Side-chain preferences of a nanobody designed against an Armatimonas response regulator

The target was a DNA-binding response regulator of the NarL/FixJ family from Armatimonas, possibly a single domain of it. The site consisted of a leucine-rich helical surface and the loops around it.

Target sequence: MSTQPNRITTSCPLTPALKNLLETAVLLRTTNNKILADYLCVSEETVKSGFRRIGQQIQTHSRSETLLHALLQGWVVPPFEFRS

Starting nanobody, numbered sequentially along the chain: EVQLLESGGGEVQPGGSLRLSCAASGFTFSSYAMSWYRQAPGKQREWVSVIRSSGTISYAESVKGRFTISRDNAKNTLYLQMSSLRAEDTAVYYCAKLVWSSYGDYFYWEFYWGQGTLVTVKP

Predicted complex (target, then binder):
């Protein structure tokens, strides 16, 4: 059986932690440091650092651009709109 | 209502070329980034290329140098010129419009898809 359900990480260059940051931002529809930090149980600096590292790795210049890129690449599966 | 209609798919020999078209209606075509995706049998839908309203273009590494995305805003049409085709390129190809906006720290997104056009590269 060659079925690979939801294997987004096989094509995604980001670490699991960084991918989880983006997934959380999509889920909550926000890049607000405090909201994300509270949800993820990390510091706001961890959130800031995470977005900085992602932007450097994929050569984007804003959090909005980073999330758009991730959605267009299928690295992040937003709830419900992509599960038809 | 947004409508995206792909055409130009078919059977082709390895090394051959095809040009896909996507006729768009129901929105201001020139204002949106437009993209191509593809889905091979039994696989997840994957990104191929995007052209932004600015004209800025990006490609998946697997197609860079072989595929060319373009748009004609006067005809509301998105194109994908495919060359040096291989068996691995066999898939249903989809035109996509991503609605994306952000307001402060919040954002909105939605994907609109065409019905797809089949490209088969013969063995």
């Amino acid at each position: 059986m060659s079925t690979q359900p939801n294997r987004i990480t096989t094509s995604c260059p980001l670490t699991p932690a960084l991918k989880n940051l983006l997934e959380t931002a999509v889920l909550l529809r926000t890049t607000n440091n405090k909201i994300l930090a509270d949800y993820l149980c990390v510091s706001e600096e961890t959130v800031k650092s995470g977005f900085r590292r992602i932007g450097q790795q994929i050569q984007t210049h804003s959090r909005s651009e980073t999330l758009l890129h991730a959605l267009l690449q299928g690295w992040v599966v937003p709830p419900f709109e992509f599960r038809s | 209502e947004v409508q995206l209609l792909e055409s130009g798919g078919g059977e082709v020999q390895p090394g051959g070329s095809l040009r896909l078209s996507c006729a768009a209606s129901g929105f201001t075509f020139s204002s949106y980034a437009m993209s191509w995706y593809r889905q091979a049998p039994g696989k997840q839908r994957e990104w191929v290329s995007v052209i932004r309203s600015s004209g800025t273009i990006s490609y998946a590494e697997s197609v860079k140098g072989r595929f060319t995305i373009s748009r004609d805003n006067a005809k509301n049409t998105l194109y994908l010129q495919m060359s040096s085709l291989r068996a691995e390129d066999t898939a249903v190809y989809y035109c996509a419009k991503l609605v994306w906006s952000s307001y402060g720290d919040y954002f909105y997104w939605e994907f609109y898809w065409g019905q797809g056009t089949l490209v088969t590269v013969k063995p």

All structures and binding effects were computed rather than measured, and may be mistaken. Each nanobody mutant was made from, and compared with, the best design at that point, called the parent.

The first mutant combined W100N and Y106D in the binder's CDR3 loop. W100 had rested on target helix residues S64, L67, L68 and L71, and Y106 on target T30 and I35. The predicted interface was worse than the parent's, and the parent was kept. No reliable complex was obtained, possibly because a small, polar asparagine covered the leucines poorly, although Y106D may have contributed.

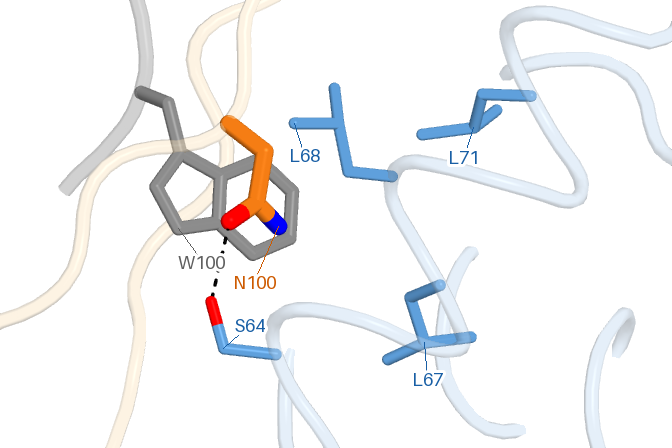
W100N beside target S64, L67, L68 and L71, with the old side chain gray, the new one orange and target residues blue. In every panel, a dashed line is a polar contact in that particular model; the text counts only contacts that most of the models share.

L98F and F107V also lay in CDR3. L98 had touched target L68 and L72, while F107 had contacted target A25, V26, R29, T30, T31 and L67. With these mutations, the modelled association improved greatly, and both were carried forward. F98 additionally reached target L71. V107 packed only against target R29 and L67 but kept the backbone hydrogen bond to R29. The binder shifted, its E110 forming a salt bridge with target R29 while its Y106 and F111 lost some contacts. The smaller valine may have let the loop settle differently, but this pair did not separate the two effects.

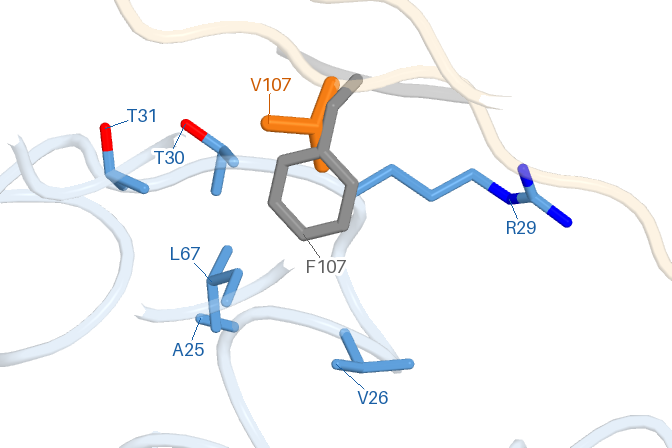
F107V with target A25, V26, R29, T30, T31 and L67.

W100F and F111Y altered two CDR3 aromatics. W100 had covered target S64, L67, L68 and L71, and F111 lay against target P78. The variant was predicted to gain affinity and became the parent. Both new rings kept the same partners, and binder V107 gained contact with target T30. Phenylalanine may have fitted the helix more neatly than tryptophan, though either mutation could have been responsible.

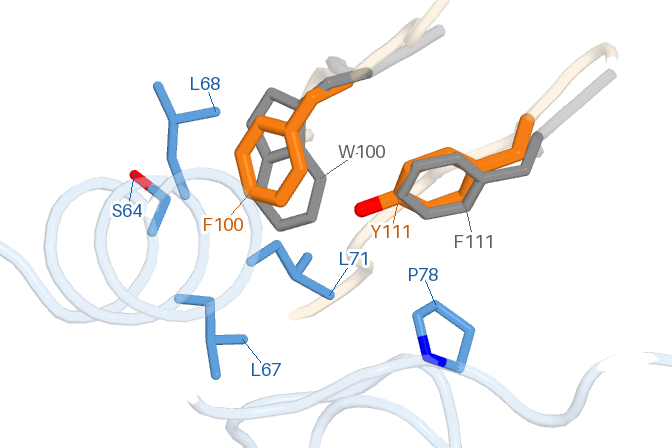
W100F and F111Y with target S64, L67, L68, L71 and P78.

F98I was paired with W109V. F98 had contacted target L68, L71 and L72. W109, also in CDR3, had lain against target V26, R29, P78 and P79, hydrogen bonding to the V26 backbone. The computed verdict on binding was strongly unfavorable, and the pair was dropped. The binder could not be placed with confidence. Valine lacks tryptophan's broad ring and side-chain hydrogen-bond donor, and the β-branched isoleucine may also have fitted poorly.

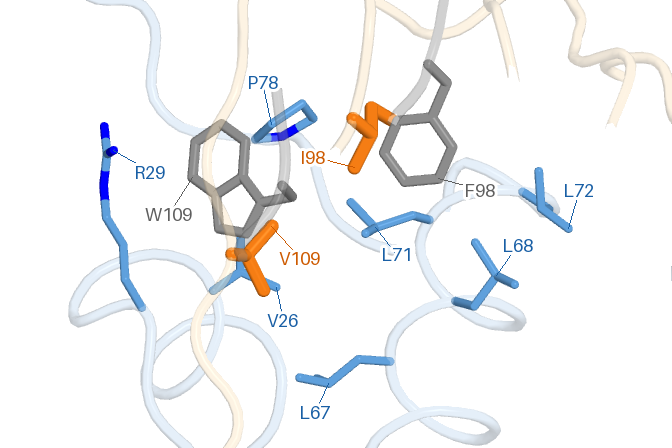
W109V and F98I with target V26, R29, L67, L68, L71, L72 and P78.

F98Y and Y106W changed the ring against target L68, L71 and L72 and a tyrosine that only grazed target R29. With both in place, the binder was predicted to fall far short of the parent, which was retained. No dependable binding geometry emerged. Burying a hydroxyl among leucines was a plausible cost, as was extra bulk at position 106.

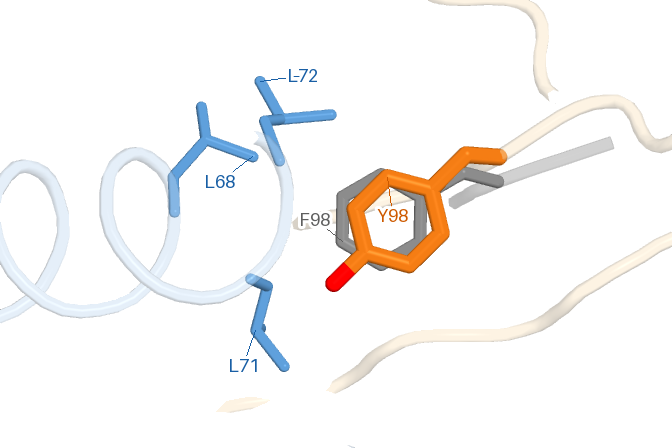
F98Y with target L68, L71 and L72.

S102Q and E110W enlarged two CDR3 residues that had made only marginal contact, with target S64 and R29 respectively. The modelled interface was far worse than the parent's, and neither mutation was kept. The complex was too uncertain to assign contacts. The slight original contacts did not explain so large a loss, though crowding or removal of the negative charge may have mattered.

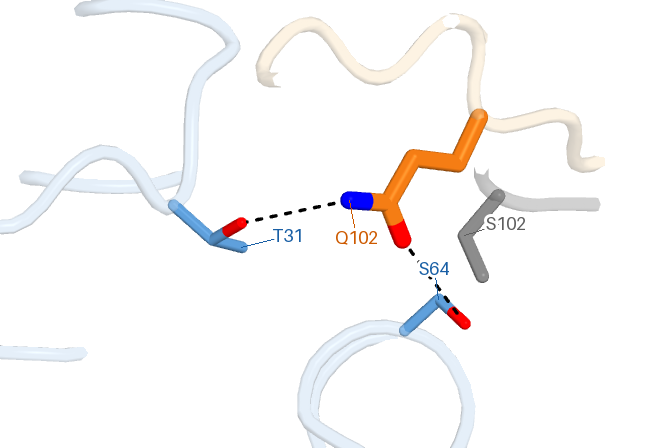
S102Q with target T31 and S64.

F100M was combined with D105R. F100 had sat on target S64, L67, L68 and L71. D105, in CDR3, had hydrogen bonded to target N32 and, through its backbone, to target T30 and T31. The predicted association deteriorated sharply, and the parent stood. No trustworthy placement was found. A long, positive arginine may have disrupted the bonding to the target loop, while flexible methionine lacked a flat face for the helix.

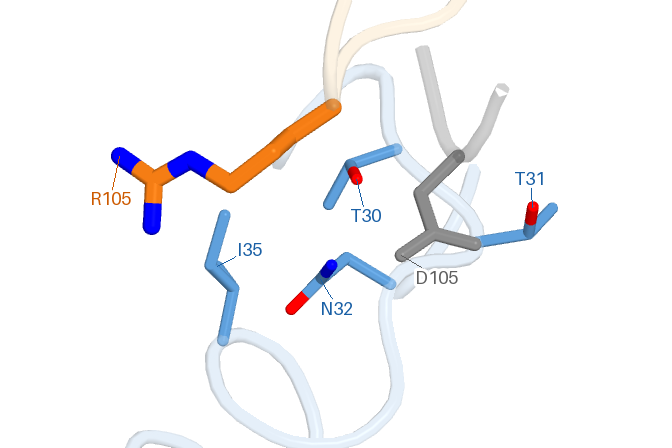
D105R with target T30, T31, N32 and I35.

F100L alone replaced the ring lying on target S64, L67, L68 and L71. This variant was expected to lose much affinity and was set aside. Its position on the target was unresolved. Because leucine is also nonpolar, the result suggested that this patch needed the size or flatness of an aromatic ring as well as hydrophobicity.

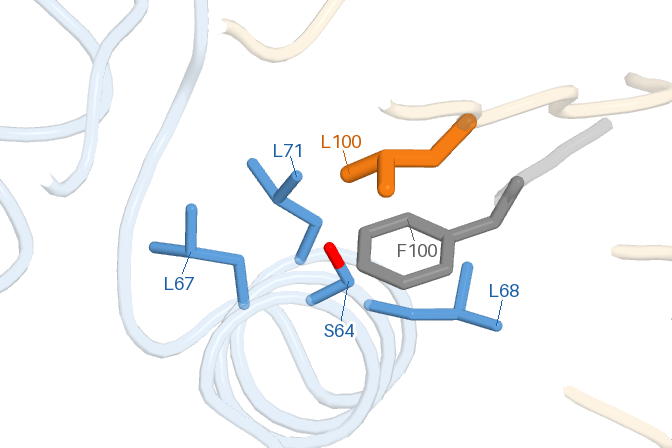
F100L with target S64, L67, L68 and L71.

S102N and D105N introduced two amides. S102 had brushed target S64, and D105 had bonded to target T30, T31 and N32. The binding prediction was strongly unfavorable, leaving the parent unchanged. No reliable arrangement was obtained. Asparagine nearly matches aspartate in shape, so the charge or hydrogen-bond acceptors of D105 may have mattered, but S102N could equally have been the cause.

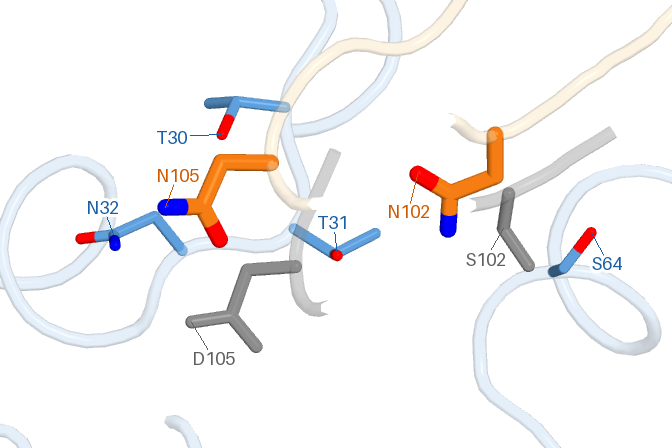
D105N and S102N with target T30, T31, N32 and S64.

R52M changed a CDR2 residue that had leaned on target L72. With it in place, the binder greatly underperformed the parent in the prediction, and the mutation was discarded. M52 still touched target L72, but the binder shifted, bringing its framework residue W113 against target F82. Nonpolar contact thus seemed insufficient, and arginine's charged, hydrogen-bonding tip may have helped to orient the binder.

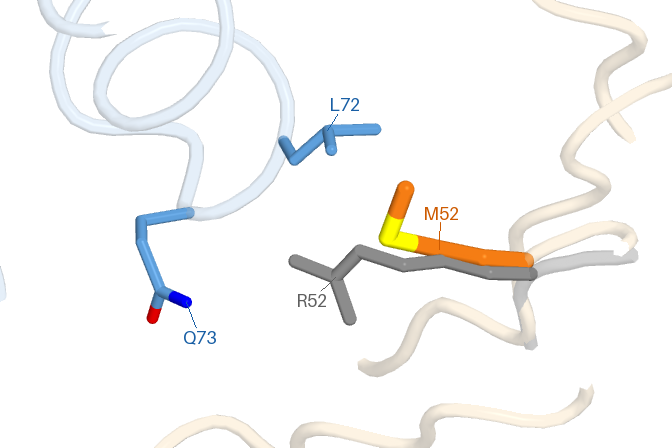
R52M with target L72 and Q73.

E110N shortened and neutralized a side chain that had lightly touched target R29. The computed interface was far worse than that of the parent, which was kept. N110 made no consistent contact with the target. Attraction between glutamate and nearby target arginines, which does not require close packing, may have been lost.

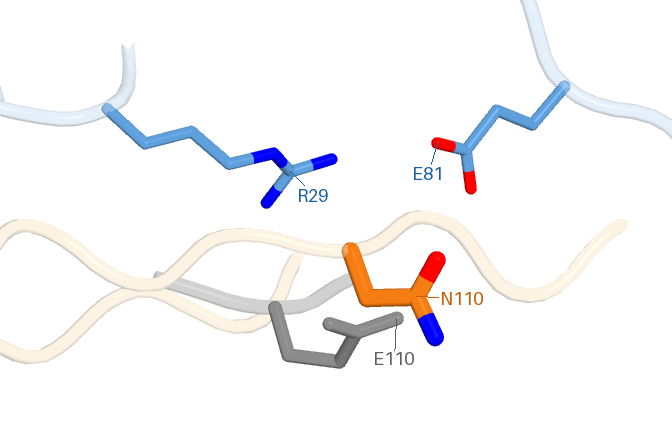
E110N with target R29 and E81.

F100P placed proline where phenylalanine had met target S64, L67, L68 and L71. The modelled association weakened greatly, and the mutation was not retained. P100 touched target L71 and L72 in a shifted complex. New contacts formed, including a hydrogen bond from the binder's G104 backbone to target S64, but binder W47 left target Q73 and G74, and binder S58 lost its bond to Q73. Removing the aromatic ring and constraining the backbone probably both contributed.

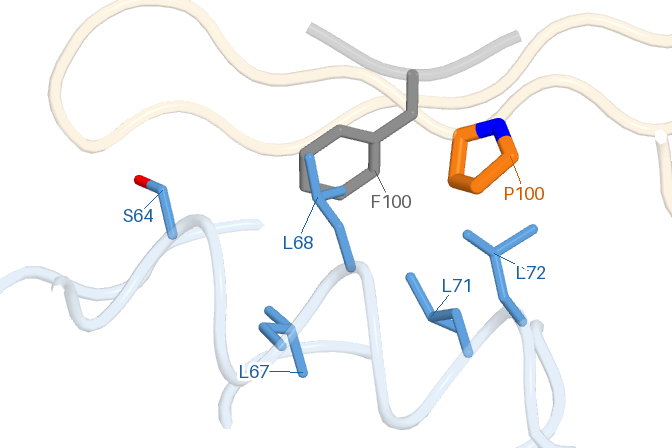
F100P with target S64, L67, L68, L71 and L72.

F100R and Y106D replaced two aromatics with charged residues. F100 had covered target S64, L67, L68 and L71, whereas Y106 had scarcely reached target R29. The variant was predicted to suffer a large loss of affinity and was dropped. Its binding geometry remained uncertain. A charge against the leucines was a likely liability, consistent with the other nonaromatic residues tried at position 100, although Y106D was not separated from it.

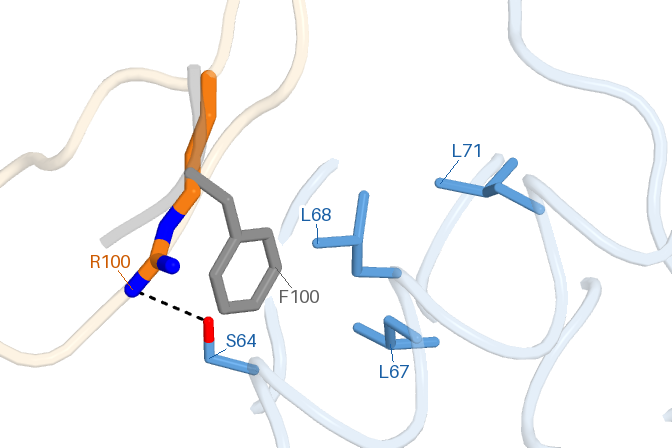
F100R with target S64, L67, L68 and L71.

S58L, in CDR2, was also paired with Y106D. S58 had hydrogen bonded to target Q73, and Y106 had skimmed target R29. The predicted verdict was strongly unfavorable, and the parent remained. L58 lay against target Q73 without the hydrogen bond, and D106 made only faint contact with target R29 and T30. The binder shifted, gaining a backbone bond from its D105 to target T31 but losing the contact of its V107 with target T30 and the bond from its W109 to target V26. Loss of the serine hydroxyl may have contributed, but neither mutation was tested alone.

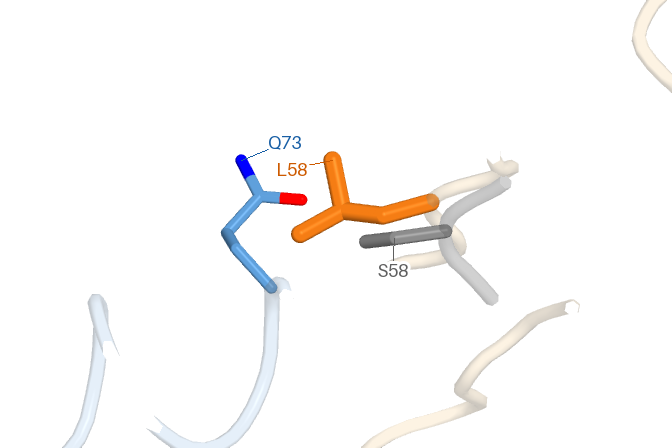
S58L with target Q73.

R52W substituted an aromatic ring for the arginine beside target L72. With it in place, the binder was computed to perform far below the parent, and it was not carried forward. No confident model of the complex resulted. Together with R52M, this suggested that a hydrophobic side chain, whether slender or bulky, could not replace arginine's polar end.

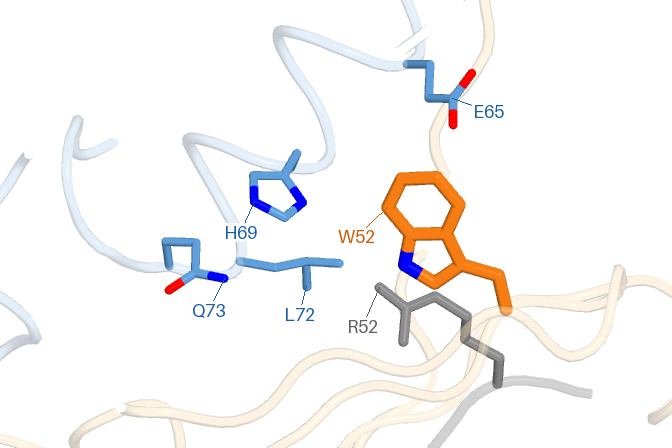
R52W with target E65, H69, L72 and Q73.

F98L restored the starting residue where phenylalanine had touched target L68, L71 and L72. The predicted interface was far better than the parent's, and the mutation was kept. L98 contacted target L71 and L72, and binder A33 in CDR1 now also reached L72. The smaller leucine may have allowed a closer fit around that residue. The result pointed to F107V as the source of the earlier gain with L98F, although positions 100 and 111 had changed in between.

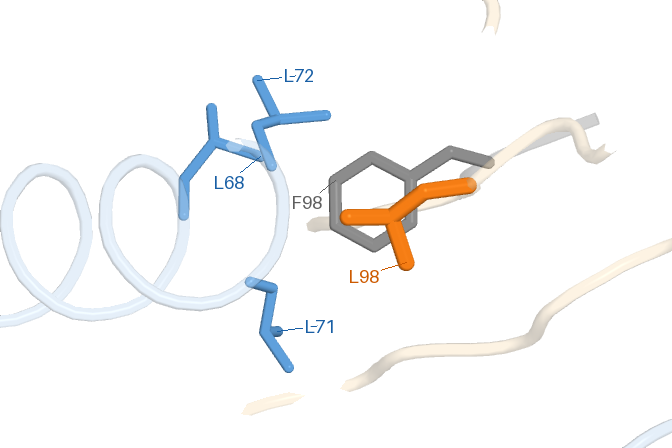
F98L with target L68, L71 and L72.

This mutant was the best design overall. It differed from the start by W100F, F107V and F111Y, was predicted to bind far better, and had a confidently modelled interface.

Final sequence: EVQLLESGGGEVQPGGSLRLSCAASGFTFSSYAMSWYRQAPGKQREWVSVIRSSGTISYAESVKGRFTISRDNAKNTLYLQMSSLRAEDTAVYYCAKLVFSSYGDYVYWEYYWGQGTLVTVKP

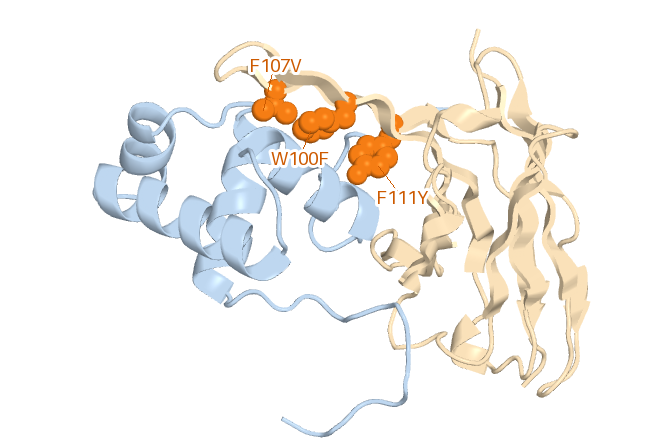
The final complex, with the target pale blue, the binder pale orange and the side chains that differ from the start as orange spheres.

The predictions favored a binder that covered target L67, L68, L71 and L72 with closely fitting nonpolar side chains: leucine at position 98 and an aromatic ring, preferably phenylalanine, at 100, supported by binder A33 and V50. Along target V26 to N32, they favored aspartate at 105 and a compact valine at 107, both bonding through their backbones, and tryptophan at 109, which joined binder Y111 against target P78. The preferences at 105, 107, 109 and 111, and for phenylalanine over tryptophan at 100, rested on paired mutations and were less certain.

Around this core, the predictions favored polar side chains. In the final model, binder R52 hydrogen bonded to target H69 and Q73, binder S58 to target Q73 and binder S102 to target S64, while binder E110 formed a salt bridge with target R83. The clearest changes to avoid were a nonaromatic residue at 100, a hydrophobic residue at 52 and loss of the glutamate at 110. Phenylalanine at 98 was also disfavored in the final background, as was, on weaker evidence, enlarging the serines at 58 and 102 or replacing the tyrosine at 106.